Problem set: a nanobody against a DUF2267 domain protein

The target is a DUF2267 domain-containing protein from Verrucomicrobiota; the sequence shown may be one domain of it.

Target sequence: MDQFIESLSARLNVAPEAAREAVKILLQFAQKYAAGTDFEKLIAQIPGATELLSEPVKSEGSNPLGGLLGGFLGGQTADAAKAFANLQAAGLSTPQITAFVQAFVEKSREVAGPEVIDGVIAKIPALQAFLKTA

The binder is a nanobody, with residues numbered sequentially along the chain.

Starting binder sequence: DVQLQESGGGSVQAGGSLTLSCTASGLDNIFNVLGWYRQAPGKERELIATIFLKTLTNYKDSVQGRFIITRDNTGDNTKSTVTLQMNRLKPEDTAVYYCNTVDYARKKQTWGQGTRVTVSS

The predicted pose of the binder on its target:
């Protein structure tokens, strides 16, 4: 985990604590929506990932808009919008979030292989949409 | 602050088409959920379509297949045009249509002033 975090932190000029929080947010989102063999293979290649998956998100709290769009959006889109809000609360700017998610996917492909990551992404329309957005 | 301005409302015959536009200004990121609501006379305002990240669209069953929401990011990321293409219109689609944004990070929801659509038999 420390080398994984340090690589992303240094590459993107994001504080290590913020990078760790961002990885946690992304892994927990992927766990919820892409659970399965490919996700387990990814987790096996990231030391300390299971600890991150069990930790609460620091910015997770009551939101007065909490249920506003949930029933309409289907849970993944609502959760994705909330996950990006949590990345901003962790201290990442919009350009940093864009670069971080791209770098996270690239690093994950390095450690777990492209086929594994393509399998995870295939289950996550919100991530597919994000990667296509400039 | 986000400002929303709807346009494109009007009267059409059943079976016709209309295109609504919403110019959203003052956006500071791409993570707002943009959408369209409508309110028919004597009824509650209802959410009919949303778009997130340009390609994540959701539709109410009653408009699925007839209405198409799109988002155009021409120019600066601080402005967006959200479009609702309405095809095969029915008298039941008669309503005031409202553009809406949801910003979960700021815990803020913003509404436009509405544009009227009338569909005649």
């Amino acid at each position: 985990m420390d080398q994984f975090i340090e690589s992303l932190s240094a590459r993107l000029n994001v504080a290590p604590e913020a990078a760790r929080e961002a990885v946690k947010i992304l892994l927990q989102f992927a766990q919820k929506y892409a659970a399965g063999t490919d996700f387990e293979k990814l987790i096996a290649q990231i030391p300390g990932a299971t600890e991150l998956l069990s930790e609460p998100v620091k910015s997770e709290g009551s939101n007065p808009l909490g249920g506003l769009l949930g029933g309409f959006l289907g849970g993944q889109t609502a959760d994705a919008a909330k996950a990006f809000a949590n990345l901003q609360a962790a201290g990442l700017s919009t350009p940093q979030i864009t670069a971080f998610v791209q770098a996270f996917v690239e690093k994950s492909r390095e450690v777990a292989g492209p086929e594994v990551i393509d399998g995870v992404i295939a289950k996550i329309p919100a991530l597919q949409a994000f990667l296509k957005t400039a | 602050d986000v400002q929303l301005q709807e346009s494109g409302g009007g009267s059409v015959q059943a079976g016709g088409s209309l295109t609504l536009s919403c110019t959203a200004s003052g956006l500071d990121n791409i993570f707002n959920v943009l959408g369209w609501y409508r309110q028919a006379p004597g009824k509650e305002r209802e959410l009919i379509a949303t778009i997130f990240l340009k390609t994540l669209t959701n539709y109410k069953d009653s408009v699925q297949g007839r209405f198409i929401i799109t988002r155009d990011n021409t120019g600066d990321n601080t402005k967006s045009t959200v479009t609702l293409q309405m095809n095969r219109l029915k008298p039941e689609d008669t309503a005031v249509y409202y553009c809406n944004t949801v910003d979960y990070a700021r815990k803020k929801q913003t509404w436009g002033q509405g544009t009227r659509v009338t569909v005649s038999s």

The site is mostly apolar. Helices supply target Leu65, Leu68, Leu69, Thr77, Ala81, Phe84, Ile97, Ala126, Ala129 and Phe130, and a loop adds target Phe72 and Leu73. In the starting design, CDR1 reaches target Phe84 and Phe130, CDR2 runs from target Leu73 to Thr133, and CDR3 covers target Pro64 to Leu68. All structures and outcomes here are computed, not measured, so real binding could turn out differently.

1. Problem. Step 1 makes the mutations N58H/K108R in the starting design. Asn58, in CDR2, packs against target Leu73; Lys108, in CDR3, only grazes target Leu65. Is the N58H/K108R variant a gain, a loss or neutral for predicted binding?
Solution. A predicted loss, so the starting design remains the working design. His58 now sits against target Gly74 instead of Leu73, while Arg108 grazes Leu65 as the lysine did. Elsewhere, the binder's Tyr104 loses its backbone hydrogen bond to target Asn63. The bulkier histidine may fit less well beside Leu73, but the pair leaves the blame unassigned.

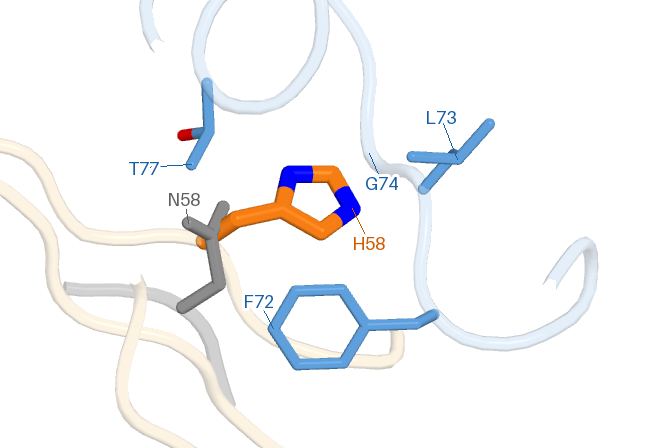
Close-up of N58H, with the old side chain gray, the new one orange and target residues Phe72, Leu73, Gly74 and Thr77 blue. Only one of the repeated predictions is pictured each time, with dashes for its possible hydrogen bonds; a bond that most other predictions lack is treated as absent in the text.

2. Problem. Step 2 tries L56R/D103H. Leu56, in CDR2, packs on target Thr77, Pro125 and Ala126; Asp103, in CDR3, lightly touches target Leu65. We would like to know, if possible, whether this variant should be considered a downgrade from the working design.
Solution. Yes, a large predicted downgrade, and the mutations are dropped. The model finds no reliable placement for either new side chain. A plausible reason is that arginine brings charge and length to a spot where leucine met mostly apolar surface, though D103H may contribute.

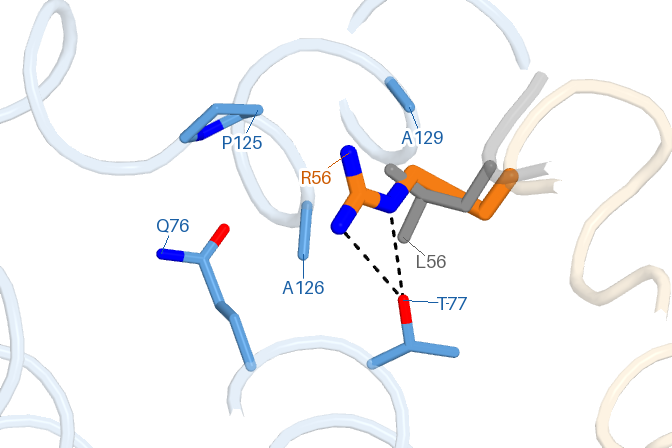
Close-up of L56R, with target residues Gln76, Thr77, Pro125, Ala126 and Ala129.

3. Problem. Step 3 is the single mutation F31E. Phe31, in CDR1, packs among target Phe84, Thr94, Ile97 and Phe130. After F31E, how well is the binder expected to bind?
Solution. Probably much less well than before; Phe31 stays. The glutamate has no dependable modelled position. The likely reason is that a negative charge replaces an aromatic ring among largely apolar target residues.

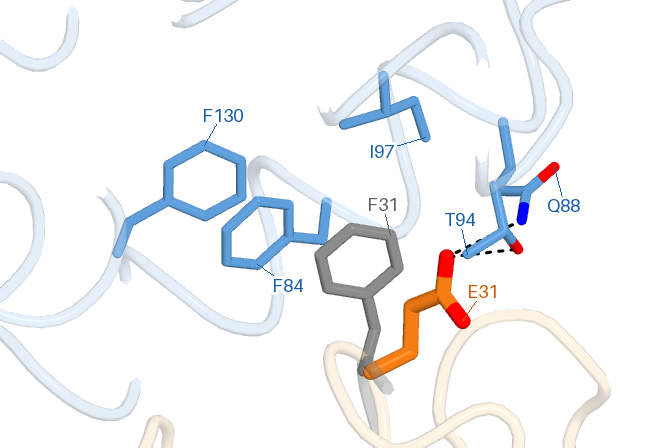
Close-up of F31E, with target residues Phe84, Gln88, Thr94, Ile97 and Phe130.

4. Problem. Step 4 combines K54L/Y104W. Lys54, in CDR2, has no lasting contact with the target. Tyr104, in CDR3, packs on target Leu65, Ala81 and Lys82, and its backbone hydrogen-bonds to target Asn63. Is predicted binding gained or reduced?
Solution. Gained, and both mutations enter the working design. Leu54 packs on target Lys132 and Thr133, and its backbone hydrogen-bonds to Thr133, a bond that the binder's Leu53 gives up. Trp104 spreads over target Pro64, Leu65, Ala81, Phe84, Ala85 and Gln88, with a hydrogen bond to Gln88. More apolar and aromatic surface probably helps, but the two contributions cannot be separated.

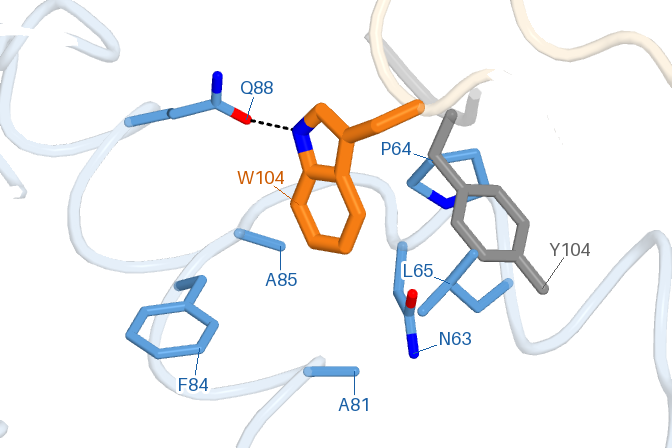
Close-up of Y104W, with the old binder laid onto the new pose and target residues Asn63, Pro64, Leu65, Ala81, Phe84, Ala85 and Gln88.

5. Problem. Step 5 adds L34M/K107R. Leu34, in CDR1, has no steady target contact; Lys107, in CDR3, packs on target Pro64. If these mutations went into the binder, would the modelled complex be more or less stable?
Solution. More stable, by prediction, and both are kept. Met34 still makes no steady contact. Arg107 keeps Pro64 and adds side-chain hydrogen bonds to the backbone of target Ser62 and to target Gln88. Those added polar contacts are the visible candidate for the gain, although L34M is not tested alone.

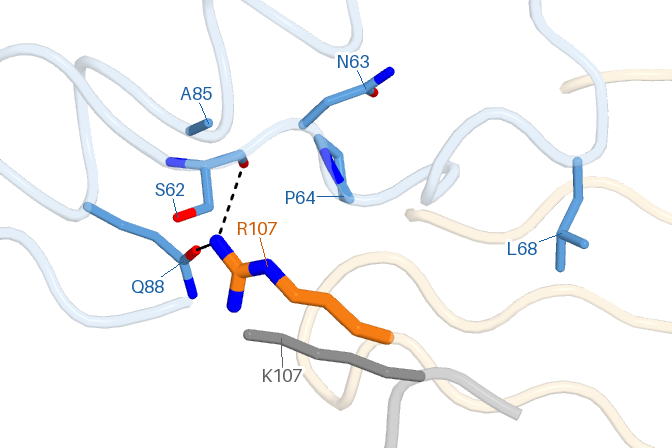
Close-up of K107R, with target residues Ser62, Asn63, Pro64, Leu68, Ala85 and Gln88.

6. Problem. Step 6 tests T55I/Y59L, both in CDR2. Thr55 packs on target Lys132, while Tyr59 just brushes target Phe72. Should the T55I/Y59L variant be labelled a gain, a loss or neutral for predicted binding?
Solution. A large predicted loss; the working design is unchanged. Ile55 leaves Lys132 for target Pro125, and Leu59 brushes Phe72 much as tyrosine did. The binder's Phe31 also loses target Ile97 and Thr98. These shifts do not clearly explain so large a drop.

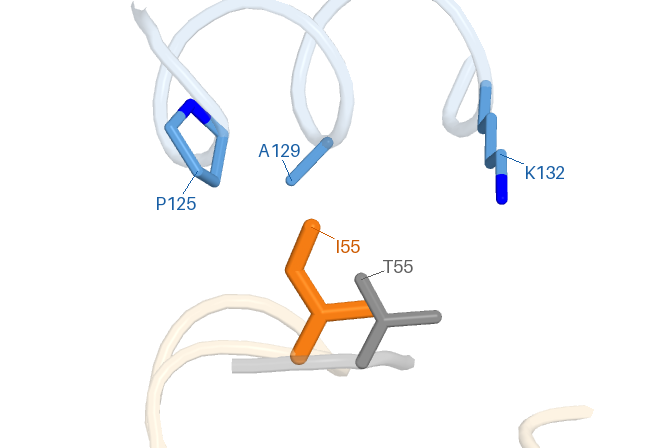
Close-up of T55I, with target residues Pro125, Ala129 and Lys132.

7. Problem. Step 7 changes neighbours in CDR2, L53N/L54Y. Leu53 packs on target Ala129, Phe130 and Thr133; Leu54 packs on target Lys132 and Thr133 and makes a backbone hydrogen bond to Thr133. Is this variant, as far as can be predicted, a downgrade from the working design?
Solution. Yes, a large one, and both leucines stay. Asn53 keeps only Ala129, and Tyr54 holds no steady contact. Polar asparagine is probably a poor substitute for leucine beside Phe130, but the loss at 54 is just as visible.

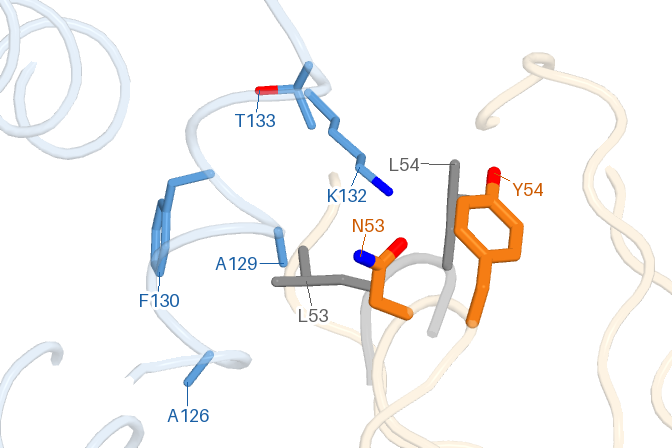
Close-up of L53N and L54Y, with target residues Ala126, Ala129, Phe130, Lys132 and Thr133.

8. Problem. Step 8 brings T50D/T55S to CDR2. Thr50 packs on target Phe72 and Leu73, and Thr55 on target Lys132. How well is the binder predicted to bind afterwards?
Solution. Probably far less well than before; neither mutation is kept. Asp50's side chain hydrogen-bonds to the backbone of target Leu73 but no longer packs on Phe72 or Leu73. Ser55 merely skims target Ala129. One new hydrogen bond may not repay placing a charge beside these apolar residues, though T55S could share the blame.

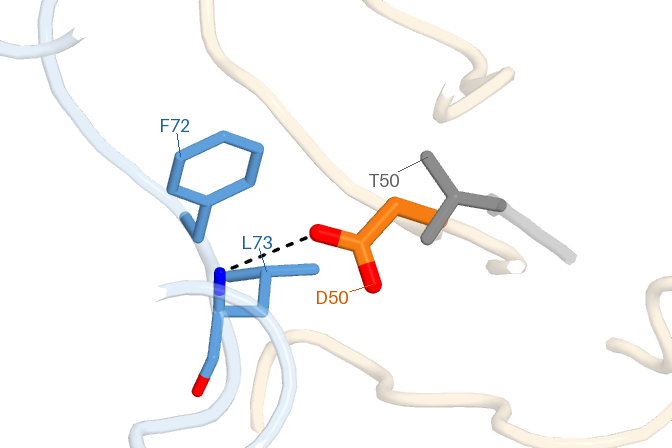
Close-up of T50D, with target residues Phe72 and Leu73.

9. Problem. Step 9 pairs L53S in CDR2 with V102I in CDR3. Leu53 packs on target Ala129, Phe130 and Thr133; Val102 packs on target Leu69. Does predicted binding rise or fall with L53S/V102I?
Solution. It falls sharply, and the working design stands. Ser53 hydrogen-bonds through its side chain to the backbone of target Ala129 but loses Phe130 and Thr133. Ile102 gains target Leu68 beside Leu69. The whole pose also shifts. Serine's small, polar side chain probably fills the leucine's place poorly, yet the pairing leaves that unproven.

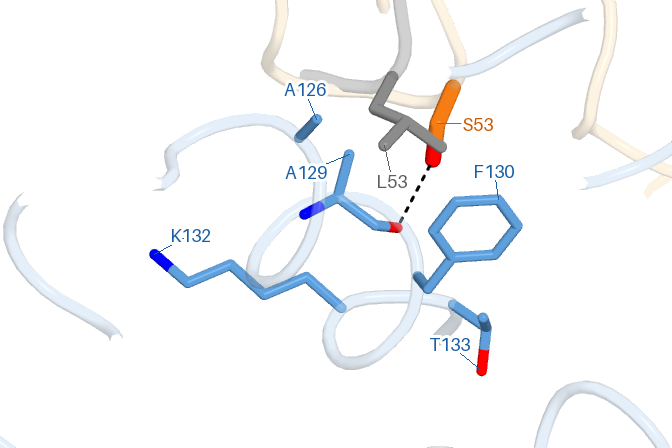
Close-up of L53S, with target residues Ala126, Ala129, Phe130, Lys132 and Thr133.

10. Problem. Step 10 makes L54A/N58D in CDR2. Leu54 packs on target Lys132 and Thr133, with a backbone hydrogen bond to Thr133; Asn58 packs on target Phe72 and Leu73. Would the modelled complex become more or less stable?
Solution. Much less stable, by prediction; both mutations are discarded. Asp58 gains hydrogen bonds to target Thr77 and to the backbone of target Gln76 and Thr77, but Ala54 loses every steady contact and the pose shifts. Alanine is probably too small to replace leucine's packing, and the new polar contacts do not rescue the pair.

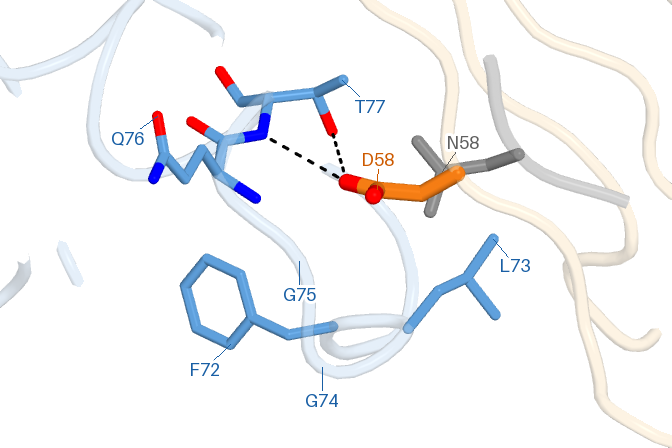
Close-up of N58D, with target residues Phe72, Leu73, Gly74, Gly75, Gln76 and Thr77.

11. Problem. Step 11 combines F31L in CDR1 with A105L in CDR3. Phe31 packs on target Phe84, Thr94, Ile97, Thr98 and Phe130; Ala105 lightly touches target Phe84, Gln88 and Thr94. Is F31L/A105L a gain, a loss or neutral for predicted binding?
Solution. A large loss, by prediction, so Phe31 and Ala105 remain. Leu31 keeps Phe84 and Thr94 but drops Ile97, Thr98 and Phe130, while Leu105 packs on Thr94. Leucine is apolar but lacks the aromatic ring, which may explain the narrower reach; A105L may also contribute.

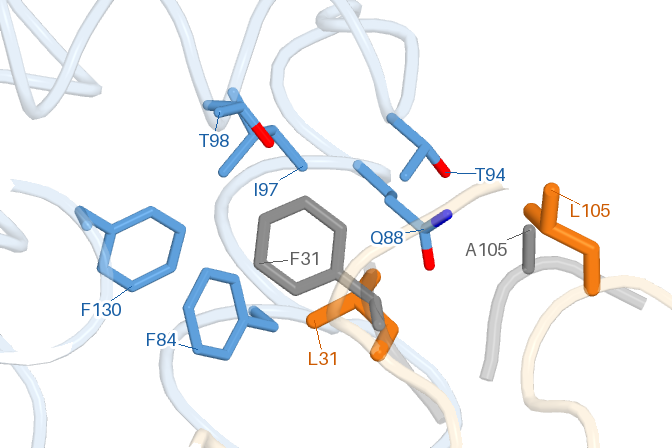
Close-up of F31L and A105L, with target residues Phe84, Gln88, Thr94, Ile97, Thr98 and Phe130.

12. Problem. Step 12 tries F52G in CDR2 with A105N in CDR3. Phe52 packs on target Thr77, and Ala105 grazes target Phe84, Gln88 and Thr94. We would like to know whether the prediction makes F52G/A105N a downgrade.
Solution. Yes, a severe one; the working design is untouched. Neither new residue is placed with confidence. Glycine removes the whole aromatic side chain at 52, a likely cost, but A105N is not separated from it.

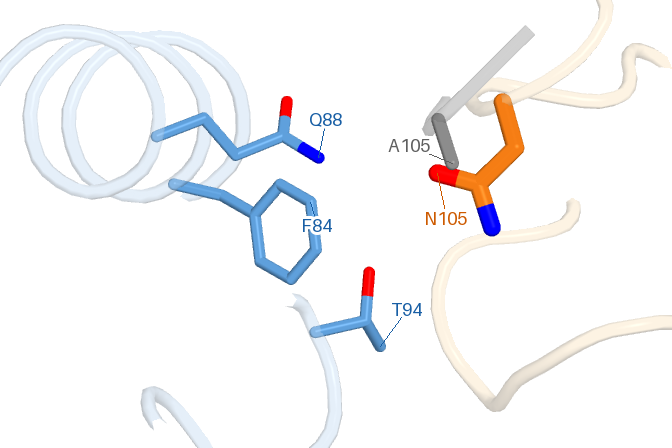
Close-up of A105N, with target residues Phe84, Gln88 and Thr94.

13. Problem. Step 13 is R107L alone. Arg107, in CDR3, packs on target Pro64 and hydrogen-bonds to target Gln88 and the backbone of target Ser62. After R107L, how well should the binder bind?
Solution. Probably about as well as before. The working design keeps Arg107. Leu107 loses the hydrogen bonds but still packs on Pro64. The shared Pro64 contact may matter more here than the polar ones.

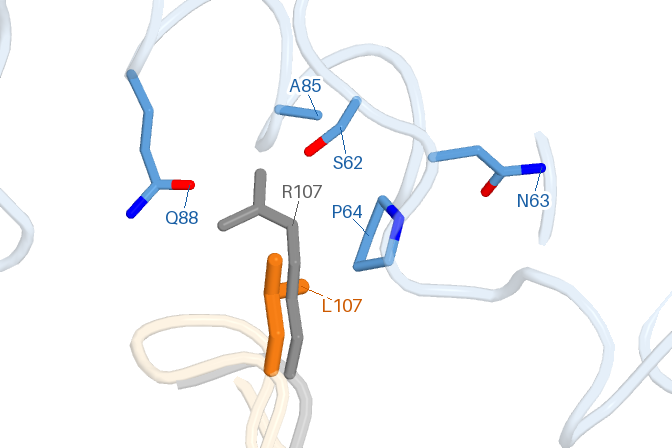
Close-up of R107L, with target residues Ser62, Asn63, Pro64, Ala85 and Gln88.

14. Problem. Step 14 makes L53F/L54G in CDR2. Leu53 packs on target Ala129, Phe130 and Thr133; Leu54 packs on target Lys132 and Thr133 and hydrogen-bonds to Thr133 through its backbone. Is predicted binding gained or reduced?
Solution. Strongly reduced, and the leucines are retained. Phe53 keeps all of Leu53's packing partners, whereas Gly54 has no steady contact. The missing side chain at 54 is the more visible deficit, though the pair does not prove it decisive.

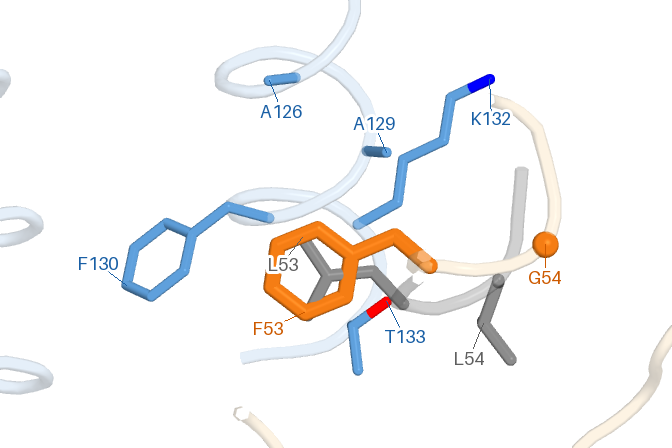
Close-up of L53F and L54G, with target residues Ala126, Ala129, Phe130, Lys132 and Thr133.

15. Problem. Step 15 replaces two aromatics, F31V in CDR1 and F52L in CDR2. Phe31 packs on target Phe84, Thr94, Ile97, Thr98 and Phe130; Phe52 packs on target Thr77. If both went in, would the complex be more or less stable?
Solution. Far less stable, according to the model; both phenylalanines stay. Neither replacement has a trustworthy position. Both are apolar but smaller and not aromatic, so lost ring packing is a reasonable inference for the pair.

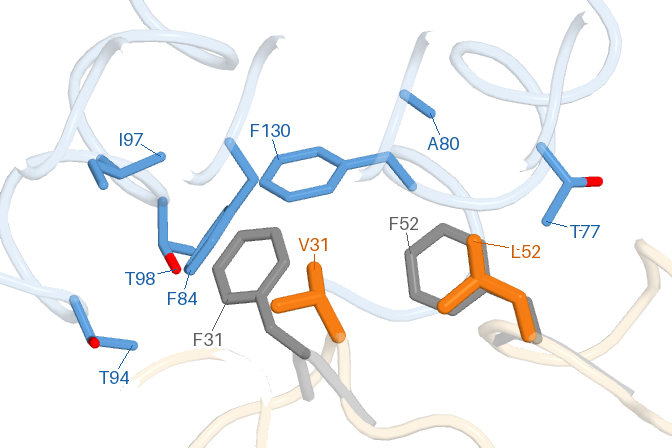
Close-up of F31V and F52L, with target residues Thr77, Ala80, Phe84, Thr94, Ile97, Thr98 and Phe130.

16. Problem. Step 16 is L54V alone, in CDR2. Leu54 packs on target Lys132 and Thr133, with a backbone hydrogen bond to Thr133. Is L54V a gain, a loss or neutral for predicted binding?
Solution. A large predicted loss; Leu54 stays. Val54 keeps the backbone hydrogen bond and the packing on Thr133 but loses Lys132. Valine's smaller side chain plausibly costs that contact, although the drop looks large for so modest a change.

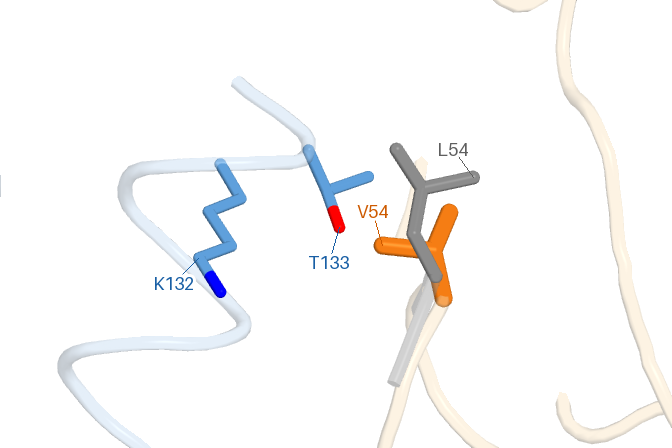
Close-up of L54V, with target residues Lys132 and Thr133.

17. Problem. Step 17 is V33T alone, in CDR1. Val33 packs on target Leu69. Would the prediction rate this variant a downgrade from the working design?
Solution. No, an upgrade, and Thr33 joins the working design. Thr33 only skims Leu69. Elsewhere, the binder's Asn58 gains a hydrogen bond to target Thr77, while Thr50 loses target Phe72. The direct contacts at 33 do not explain the gain; the new bond at 58 may be part of it.

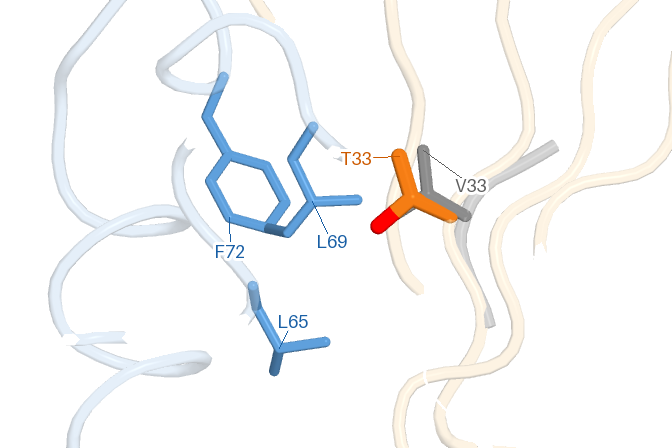
Close-up of V33T, with target residues Leu65, Leu69 and Phe72.

18. Problem. Step 18 combines F31P in CDR1 with L53F in CDR2. Phe31 packs on target Phe84, Thr94, Ile97, Thr98 and Phe130; Leu53 packs on target Ala129, Phe130 and Thr133. How well is the binder predicted to bind with F31P/L53F?
Solution. Probably much less well than before, so neither is adopted. Pro31 keeps only Phe84 and Phe130. Phe53 keeps Ala129 but trades Phe130 and Thr133 for target Gln128 and Lys132. Proline's smaller, non-aromatic side chain may account for the contacts lost at 31, but the two mutations are not separated.

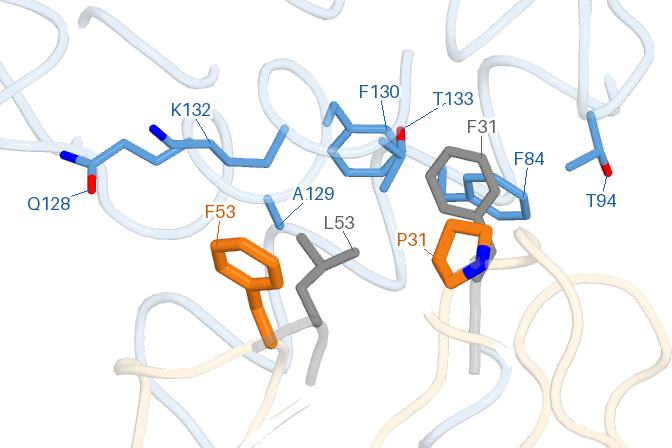
Close-up of F31P and L53F, with target residues Phe84, Thr94, Gln128, Ala129, Phe130, Lys132 and Thr133.

The best design overall is the one reached at step 17, carrying V33T, L34M, K54L, Y104W and K107R. It is predicted to bind far better than the starting design.

Final binder sequence: DVQLQESGGGSVQAGGSLTLSCTASGLDNIFNTMGWYRQAPGKERELIATIFLLTLTNYKDSVQGRFIITRDNTGDNTKSTVTLQMNRLKPEDTAVYYCNTVDWARRKQTWGQGTRVTVSS

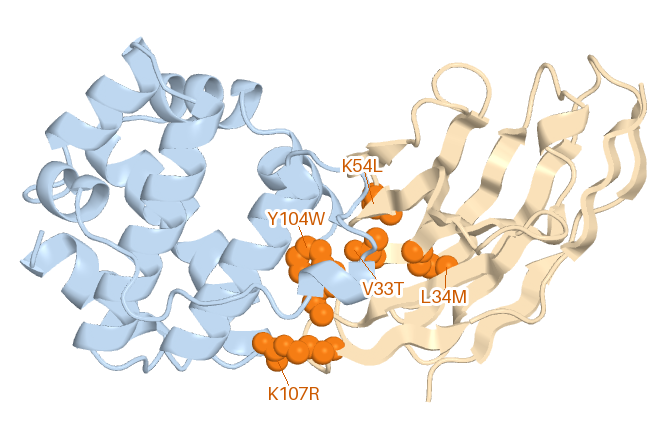
The whole final complex, with the target pale blue, the binder pale orange and the side chains that differ from the start shown as orange spheres.

What this target wants from a binder

The predictions favor an apolar binding face with a few polar contacts at its edge. At binder position 31 they favor phenylalanine, set among target Phe84, Ile97 and Phe130: glutamate fails alone, and leucine, valine and proline fail in pairs. Position 54 favors leucine against target Lys132 and Thr133; valine alone is much worse, and tyrosine, alanine and glycine do poorly in combinations. Leucine at 53 also looks well suited beside target Ala129 and Phe130, but every replacement there came with another mutation.

Tryptophan at 104 offers broad packing around target Leu65 and Phe84, though its gain arrived together with Leu54. Phenylalanine at 52 and leucine at 56 seem worth keeping, on paired evidence only. Position 107 accepts arginine or leucine about equally, with target Pro64 as the common contact. Threonine is favored over valine at 33, for reasons the contacts leave open.

The clearest thing to avoid is charge in the apolar pocket around position 31. Charge at 50 or 56 is also suspect, and so is trimming the side chain at 54. New hydrogen bonds are no guarantee: the variants with aspartate at 50 or 58, or serine at 53, gained them and were still predicted to bind much worse.